# Designing a minibinder against Cmr5

How does a small helical protein grip a surface that is both oily and charged? This site on Cmr5, a CRISPR type III-B/RAMP module-associated protein from Pseudomonadota, mixes aromatic and aliphatic side chains with lysines and a loop bearing both charges. Covering polar groups costs them their water, so a binder must offer something in exchange. Every structure and binding outcome here is computed, not measured.

The target sequence: MSNQTIAQQRAKHALQVVCGAKEYKEKSFCEYKRDEQKKLNSYIANLGPMILMNGLGQAAAFYRSNNNKEHKEVYEALADWLSQPGRPYAGSKDLMNAITSSSAAEYRLAQMEALAYLDWLKKFGKAFLIREEDSAPETAEAIEEGDK

The starting 70-residue binder: MRRRLRRELADFLEAFLFLLRSFKETGDPNYKRYLNRLIKRFRERFAGADPDDPIVRRFRRLIDRFERSA

Predicted structure:
């Protein structure tokens, strides 16, 4: 059993997904190709807002059903986190089955936890993964420099 | 500083603080490697940031302390 707070566990899991060697899966997101990292970063950043606008169930279904592997990787990261011991869907083998079977109270807790987790996943994604802005670094900073 | 850039700066600082604590608690050299990568990205991303911004100043002081002790 971990002696870390849930907030620390959340950040550790997100770090392992993004950068951890074999801690999460065979391949962390940092080991994907540049174009794949750009997609992962974008899909990580967009999932939280999609949950806020459409709810956890619809956002998760959209990511799972997409043929794009990067959407599926982000879905699987969230699913893995929510299934950890002590999490809202602990022990679940399928996030969509857990969502459709959950009580309203369980669903609301899972949605809140998903948002908190995705905040850390986004932080590490911005720090460690290739971003669309990185393909044109001068344009990404030109506004800041031009104002100074 | 732009609001989006300031929020991203705060996010970088939170990530840095988590990694620094993790390094100090575990001694795992992977956290030192992650810290060095994040510092490099910070310098690239925020090169044009206001040097008097309180978050920028705090972040730079923490980086200096880490680099002297690591």
């Amino acid at each position: 059993m971990s002696n870390q707070t849930i907030a620390q566990q959340r950040a550790k899991h997100a770090l392992q997904v993004v950068c951890g060697a074999k801690e999460y899966k065979e391949k962390s997101f940092c080991e994907y190709k540049r174009d794949e990292q750009k997609k992962l970063n974008s899909y990580i950043a967009n999932l939280g807002p999609m949950i806020l606008m459409n709810g956890l169930g619809q956002a998760a279904a959209f990511y799972r059903s997409n043929n794009n592997k990067e959407h599926k990787e982000v879905y699987e990261a969230l699913a893995d986190w929510l299934s950890q011991p002590g999490r809202p869907y602990a022990g679940s083998k399928d996030l969509m089955n857990a969502i459709t079977s959950s009580s309203a109270a369980e669903y609301r807790l899972a949605q809140m936890e998903a948002l908190a987790y995705l905040d850390w996943l986004k932080k590490f994604g911005k720090a460690f993964l290739i971003r669309e802005e990185d393909s044109a670094p001068e344009t990404a900073e030109a506004i800041e420099e031009g104002d100074k | 500083m732009r609001r989006r850039l300031r929020r991203e700066l705060a996010d970088f600082l939170e990530a840095f603080l988590f990694l620094l604590r993790s390094f100090k608690e575990t001694g795992d050299p992977n956290y030192k490697r992650y810290l060095n990568r994040l510092i490099k990205r910070f310098r690239e991303r925020f090169a044009g940031a206001d040097p008097d911004d309180p978050i920028v100043r705090r972040f730079r002081r923490l980086i200096d302390r880490f680099e002297r002790s690591a």

All mutations are in the binder. Each variant is made from, and compared with, the best design so far, called the reference.

## R41Y

Is R41Y a gain-of-affinity mutation? No, predicted affinity falls sharply. From the binder's second helix, Arg41 hydrogen-bonds to the backbone of target Lys126, Ala127 and Leu129 and pairs with target Asp134. Tyrosine lacks arginine's charge and fan of donors, which may explain why no reliable complex emerges.

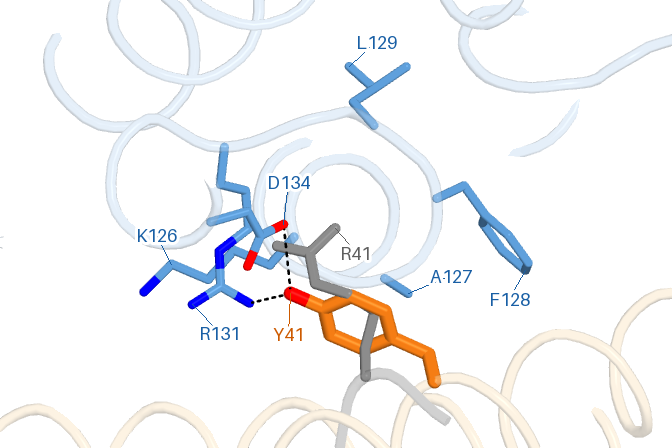
R41Y near target Lys126, Ala127, Leu129 and Asp134, with the old side chain gray, the new one orange and target residues blue. The close-ups each come from a single predicted structure, whose polar contacts are dashed; the text goes by what most predictions agree on, which may be fewer bonds.

## Y31F

Does Y31F disrupt association with the target? Yes, modelled association weakens. Either ring on the second helix rests against target Leu15, so the contacts do not explain why the hydroxyl matters.

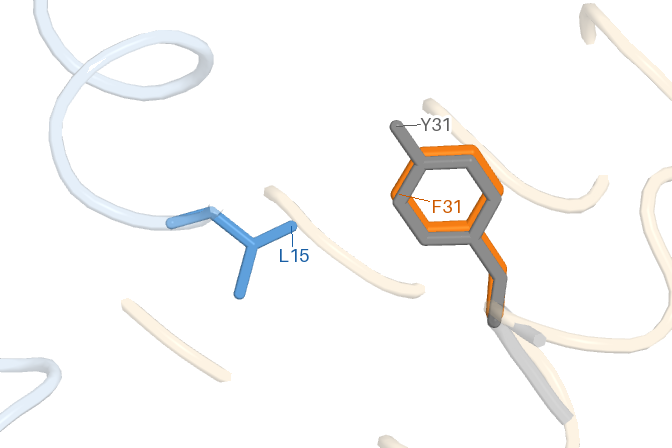
Y31F beside target Leu15.

## M1L+R4K+F12Y

What does M1L+R4K+F12Y do to affinity? Nothing meaningful, by prediction. On the binder's first helix, Tyr12 keeps phenylalanine's packing against target Lys126 and Ala127 and adds a hydrogen bond to the Lys126 backbone. Lys4 gives up arginine's salt bridge to target Glu133, and position 1 makes no lasting contact. These changes may cancel, or each may matter little.

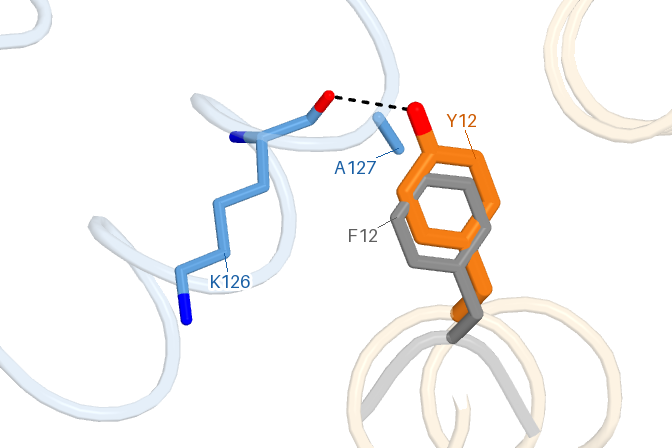
F12Y beside target Lys126 and Ala127.

## L19F

Does the L19F variant bind less well than the reference? Yes, far less well in the model. Leu19, on the first helix, lies against target Leu15. Phenylalanine also reaches target Ala11 and Phe124, but the binder shifts, and its Phe18 loses Phe124 while its Asp11 loses the salt bridge to target Lys123. The ring seems too bulky for the original fit.

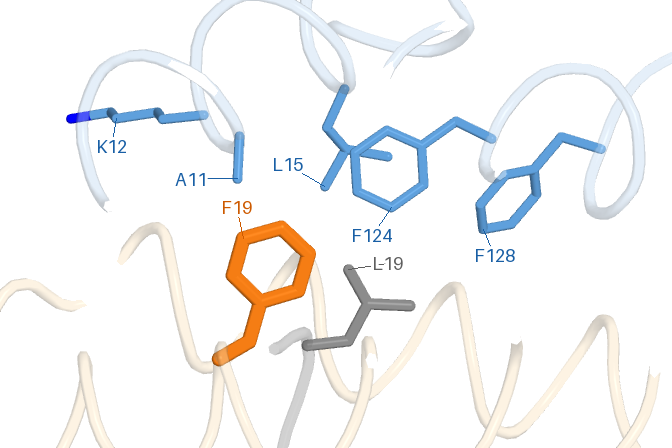
L19F among target Ala11, Leu15, Phe124 and Phe128.

## R2S+L5V+G48D

How does R2S+L5V+G48D look for binding? Unremarkable, with predicted binding unchanged. Neither the two first-helix positions nor loop position 48 holds a steady contact, before or after. Binder Arg41 gains packing against target Phe128, to no evident benefit.

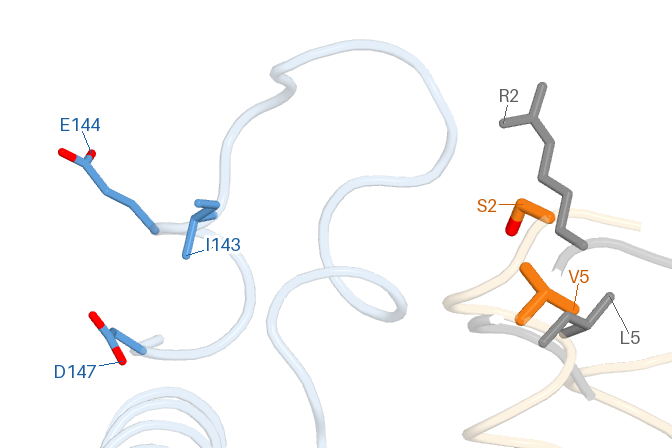
R2S and L5V with target Ile143, Glu144 and Asp147.

## F46P

Is F46P a gain-of-affinity mutation? No, it reduces computed affinity. Neither residue engages the target, yet binder Arg4 loses target Glu133 and binder Phe12 loses target Lys126. Proline has no backbone NH, so it may distort the end of the second helix and unsettle neighbouring contacts.

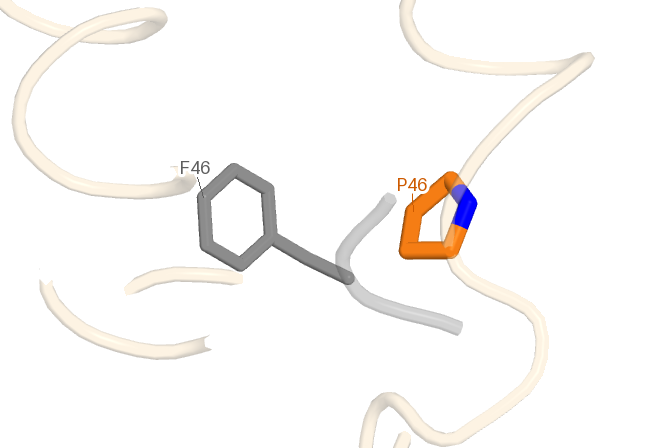
F46P, with no target residue near enough to draw.

## L19A

Does L19A disrupt association? Yes, predicted association suffers severely, and no convincing bound arrangement remains. Alanine probably leaves a gap where leucine met target Leu15. Taken with L19F, this suggests a space that demands a close match in size.

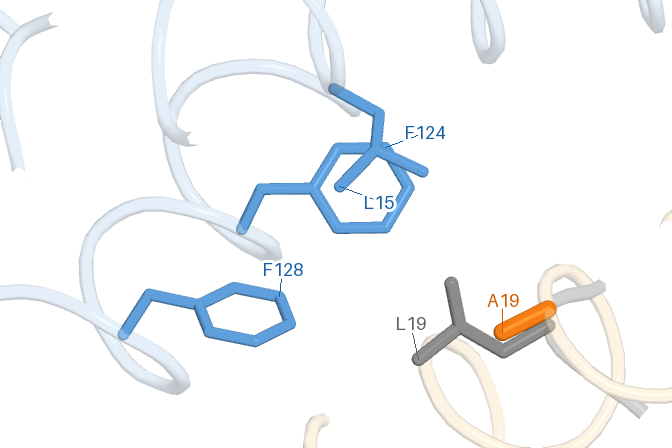
L19A facing target Leu15, Phe124 and Phe128.

## R4W+F12H+G48Y

What does R4W+F12H+G48Y do to affinity? It lowers the predicted affinity. Trp4 forfeits the salt bridge to target Glu133, His12 keeps target Ala127 but loses Lys126, and Tyr48 stays out of contact. Binder Arg41 also lets go of target Leu129 and Asp134. Poorer packing by the polar histidine is plausible, but no mutation is isolated.

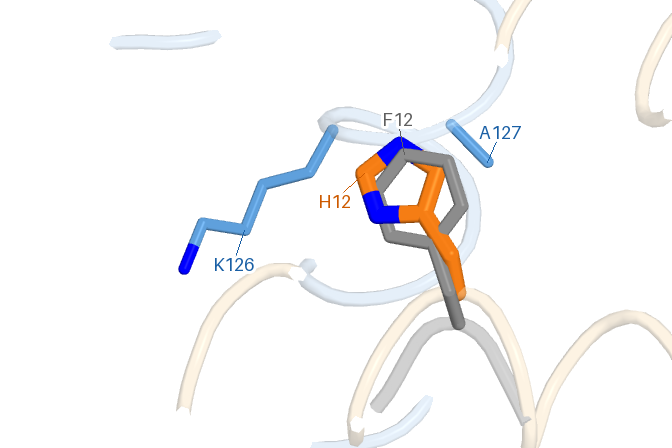
F12H beside target Lys126 and Ala127.

## E8D

Does the E8D variant bind less well than the reference? No, it is predicted to bind better. Glu8, on the first helix, pairs with target Arg131. Aspartate keeps that salt bridge while also packing and pairing with target Lys126. The shorter side chain apparently places its charge where both bases can share it. This variant becomes the reference.

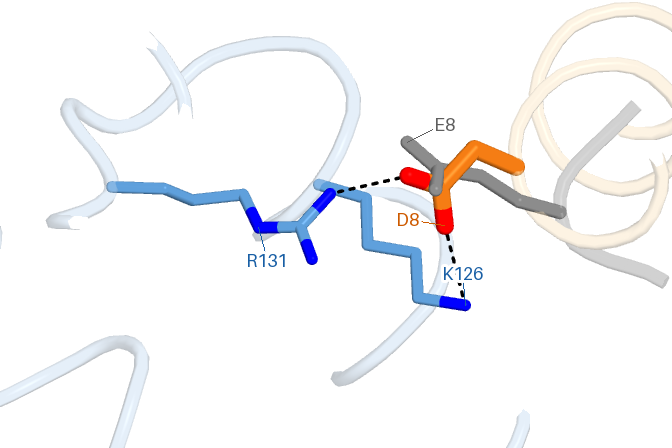
E8D with target Lys126 and Arg131.

## A15V+E44K+R45Y

How does A15V+E44K+R45Y look for binding? Promising: modelled binding improves. On the first helix, Val15 extends alanine's contact with target Phe124 to Lys123. On the second, Arg45 paired with target Asp134 but sat near the like charge of Arg131; tyrosine packs against both and hydrogen-bonds to Asp134. Position 44 makes no steady contact.

Fuller packing and relieved repulsion could both contribute, even though binder Asp11 loses its salt bridge to Lys123. All three mutations join E8D in the reference.

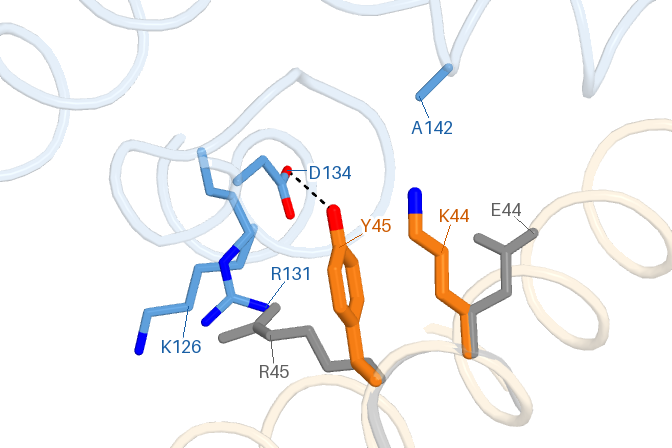
R45Y and E44K near target Lys126, Arg131 and Asp134, with the old binder laid onto the new pose.

## Y34L+K40M+R41Y

Is Y34L+K40M+R41Y a gain-of-affinity combination? No, expected affinity declines. Leu34, on the second helix, keeps target Leu15 and Cys19 and adds Phe128, while position 40 remains uninvolved. Tyr41 merely grazes target Arg131, arginine's backbone hydrogen bonds vanish, and the binder shifts. Given its earlier result alone, R41Y is the likeliest cause.

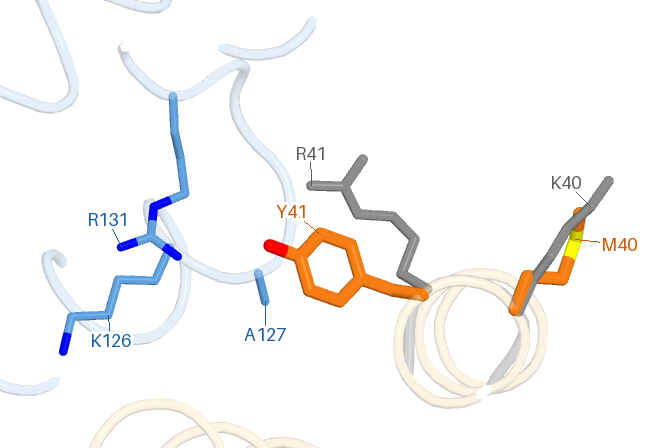
R41Y and K40M near target Lys126, Ala127 and Arg131, with the old binder laid onto the new pose.

## D8A+L19N+L38F

Does D8A+L19N+L38F disrupt association? Yes, heavily, according to the model, and the binder moves. Ala8 loses the salt bridges to target Lys126 and Arg131. Polar Asn19 only brushes target Leu15 and Phe124, where leucine packed against Leu15 and Phe128. Phe38, on the second helix, retains target Ala127 and Phe128. The first two changes look costly, though their shares cannot be separated.

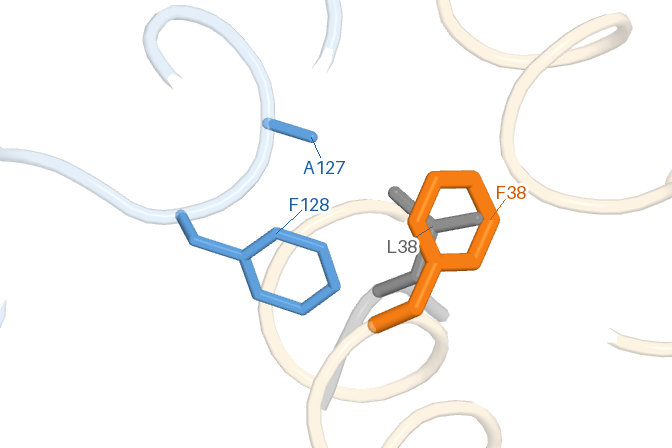
L38F against target Ala127 and Phe128.

## Y34H+K40R+I55V

What does Y34H+K40R+I55V do to affinity? Predicted affinity holds steady. Histidine takes over tyrosine's packing against target Leu15 and Cys19, while position 40 and third-helix position 55 stay out of the interface.

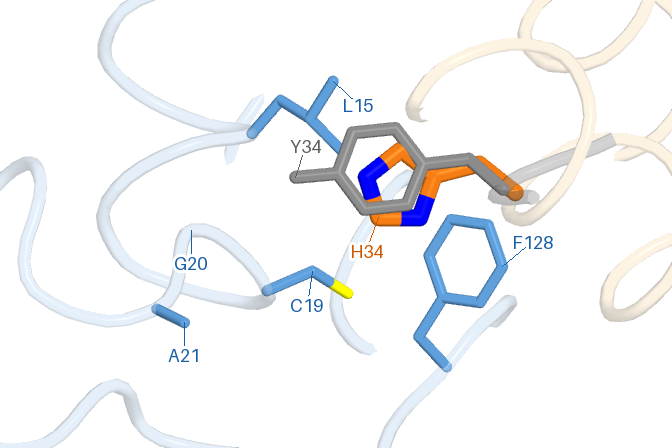
Y34H near target Leu15, Cys19 and Phe128.

## E14R+F18L+R41F

Does the E14R+F18L+R41F variant bind less well than the reference? Yes, predicted binding is far poorer, with no trustworthy placement on the target. Arg14 puts a positive charge where glutamate paired with target Lys123. Leu18 removes a ring that lay against target Ala11, Trp120 and Phe124. Phe41 has no side-chain donors for the target backbone. Any of these could be responsible.

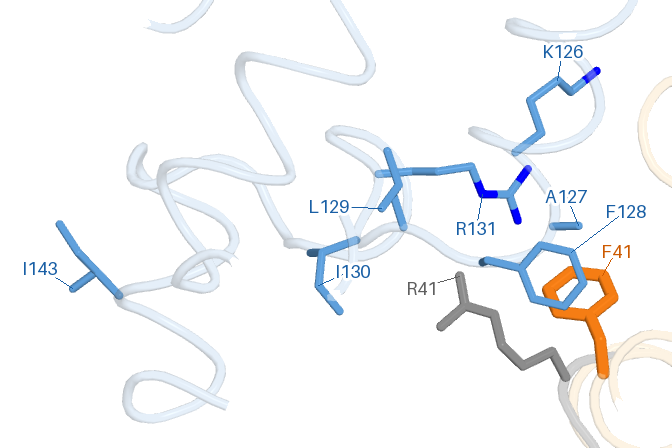
R41F near target Lys126, Ala127, Phe128 and Leu129.

## F12L+Y31W+L38H

How does F12L+Y31W+L38H look for binding? Poor; computed binding deteriorates. Each replacement keeps its predecessor's target partners: Lys126 and Ala127 for Leu12, Leu15 for Trp31, Ala127 and Phe128 for His38. Binder Tyr45 loses its packing on target Arg131, but the contacts explain little. Placing polar histidine against a nonpolar patch is one possible cost.

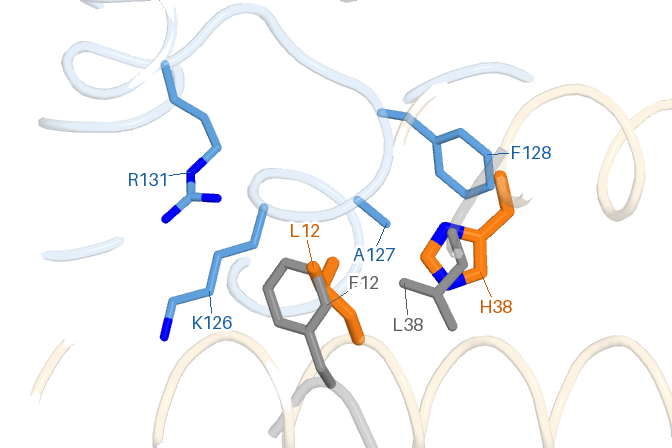
F12L and L38H near target Lys126, Ala127 and Phe128.

## E14D

Is E14D a gain-of-affinity mutation? No, predicted affinity is unchanged. Aspartate on the first helix gives up glutamate's packing against target Trp120 and Lys123 but preserves the Lys123 salt bridge. Charge seems to count for more than length here.

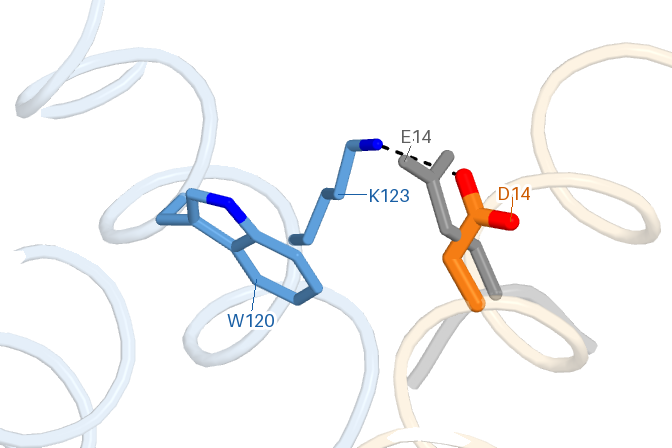
E14D beside target Trp120 and Lys123.

## R7W+F18L+R37K

Does R7W+F18L+R37K disrupt association? Yes, modelled association is much weaker. Trp7 loses arginine's glancing contact with target Lys126, and binder Asp8 stops packing on that lysine. Lys37 still meets target Phe128, and Leu18 still meets target Ala11, Trp120 and Phe124. Leucine may fill that aromatic patch less fully than phenylalanine, but F18L is not tested alone.

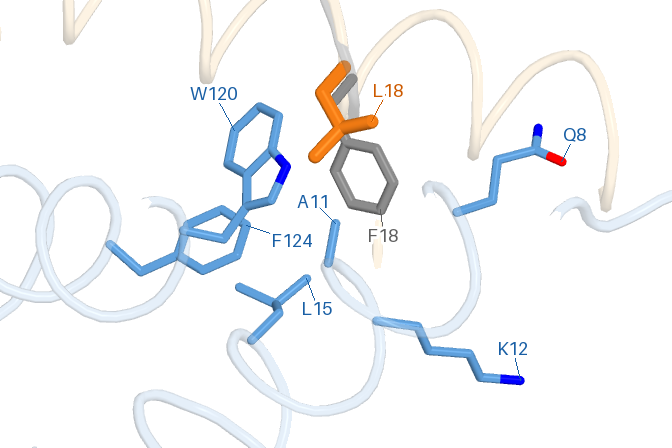
F18L among target Ala11, Trp120 and Phe124.

## R4K+R7E+Y45N

What does R4K+R7E+Y45N do to affinity? Very little, by computation. Lys4 loses target Glu133 and sits near the positive Lys126 and Arg131, while Glu7, like arginine, only skims Lys126. Asn45 abandons tyrosine's contacts with target Arg131 and Asp134. Unless something compensates, those contacts are dispensable, so the earlier gain may owe more to Val15 or to removing Arg45.

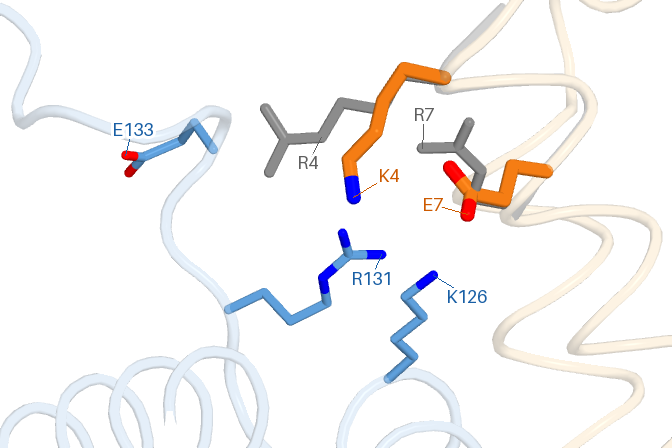
R4K and R7E near target Lys126, Arg131 and Glu133.

## Y34H

Does the Y34H variant bind less well than the reference? No, it is expected to bind about as well. Histidine again packs against target Leu15 and Cys19, now without accompanying mutations, suggesting that a smaller ring suffices. The reference keeps tyrosine.

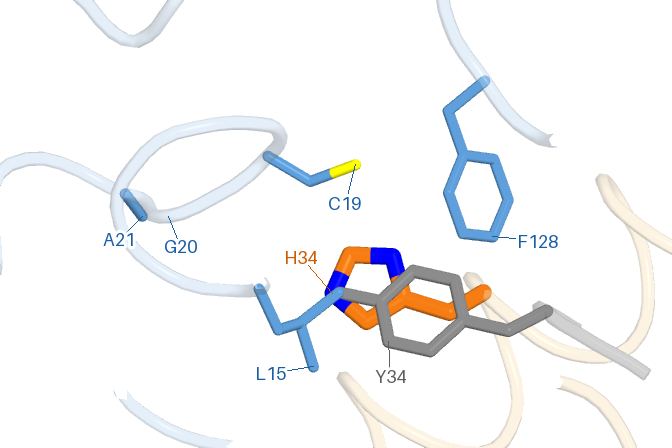
Y34H with target Leu15, Cys19, Gly20 and Ala21.

## The resulting design

The best design carries E8D+A15V+E44K+R45Y. It has a confidently modelled interface and is predicted to bind better than the starting binder.

Its sequence: MRRRLRRDLADFLEVFLFLLRSFKETGDPNYKRYLNRLIKRFRKYFAGADPDDPIVRRFRRLIDRFERSA

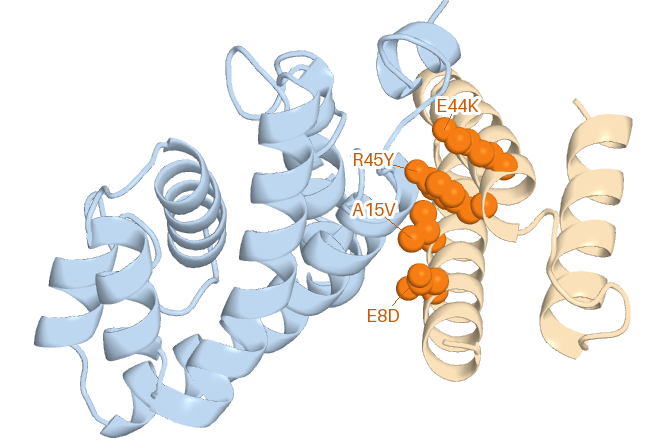
The whole final complex, with the target pale blue, the binder pale orange and side chains that differ from the start as orange spheres.

## What does this target want?

The predictions favor a closely fitted nonpolar centre. Binder position 19 prefers leucine against target Leu15 and Phe128, and position 31 prefers tyrosine against Leu15. With less certainty, since the evidence comes from combined mutations, they favor binder Phe18 against target Trp120 and Phe124, Val15 against target Lys123 and Phe124, and Leu38 against target Ala127 and Phe128.

Around that centre, they favor arginine at binder position 41, donating hydrogen bonds to the target backbone, aspartate at 8 for target Lys126 and Arg131, and either acid at 14 for target Lys123. There is latitude at binder position 12 (phenylalanine or tyrosine), 34 (tyrosine or histidine) and 45 (tyrosine or asparagine).

The changes to avoid, on these predictions, are an aromatic residue at binder position 41, a much larger, smaller or polar residue at 19, proline at 46, and probably a smaller side chain at 18.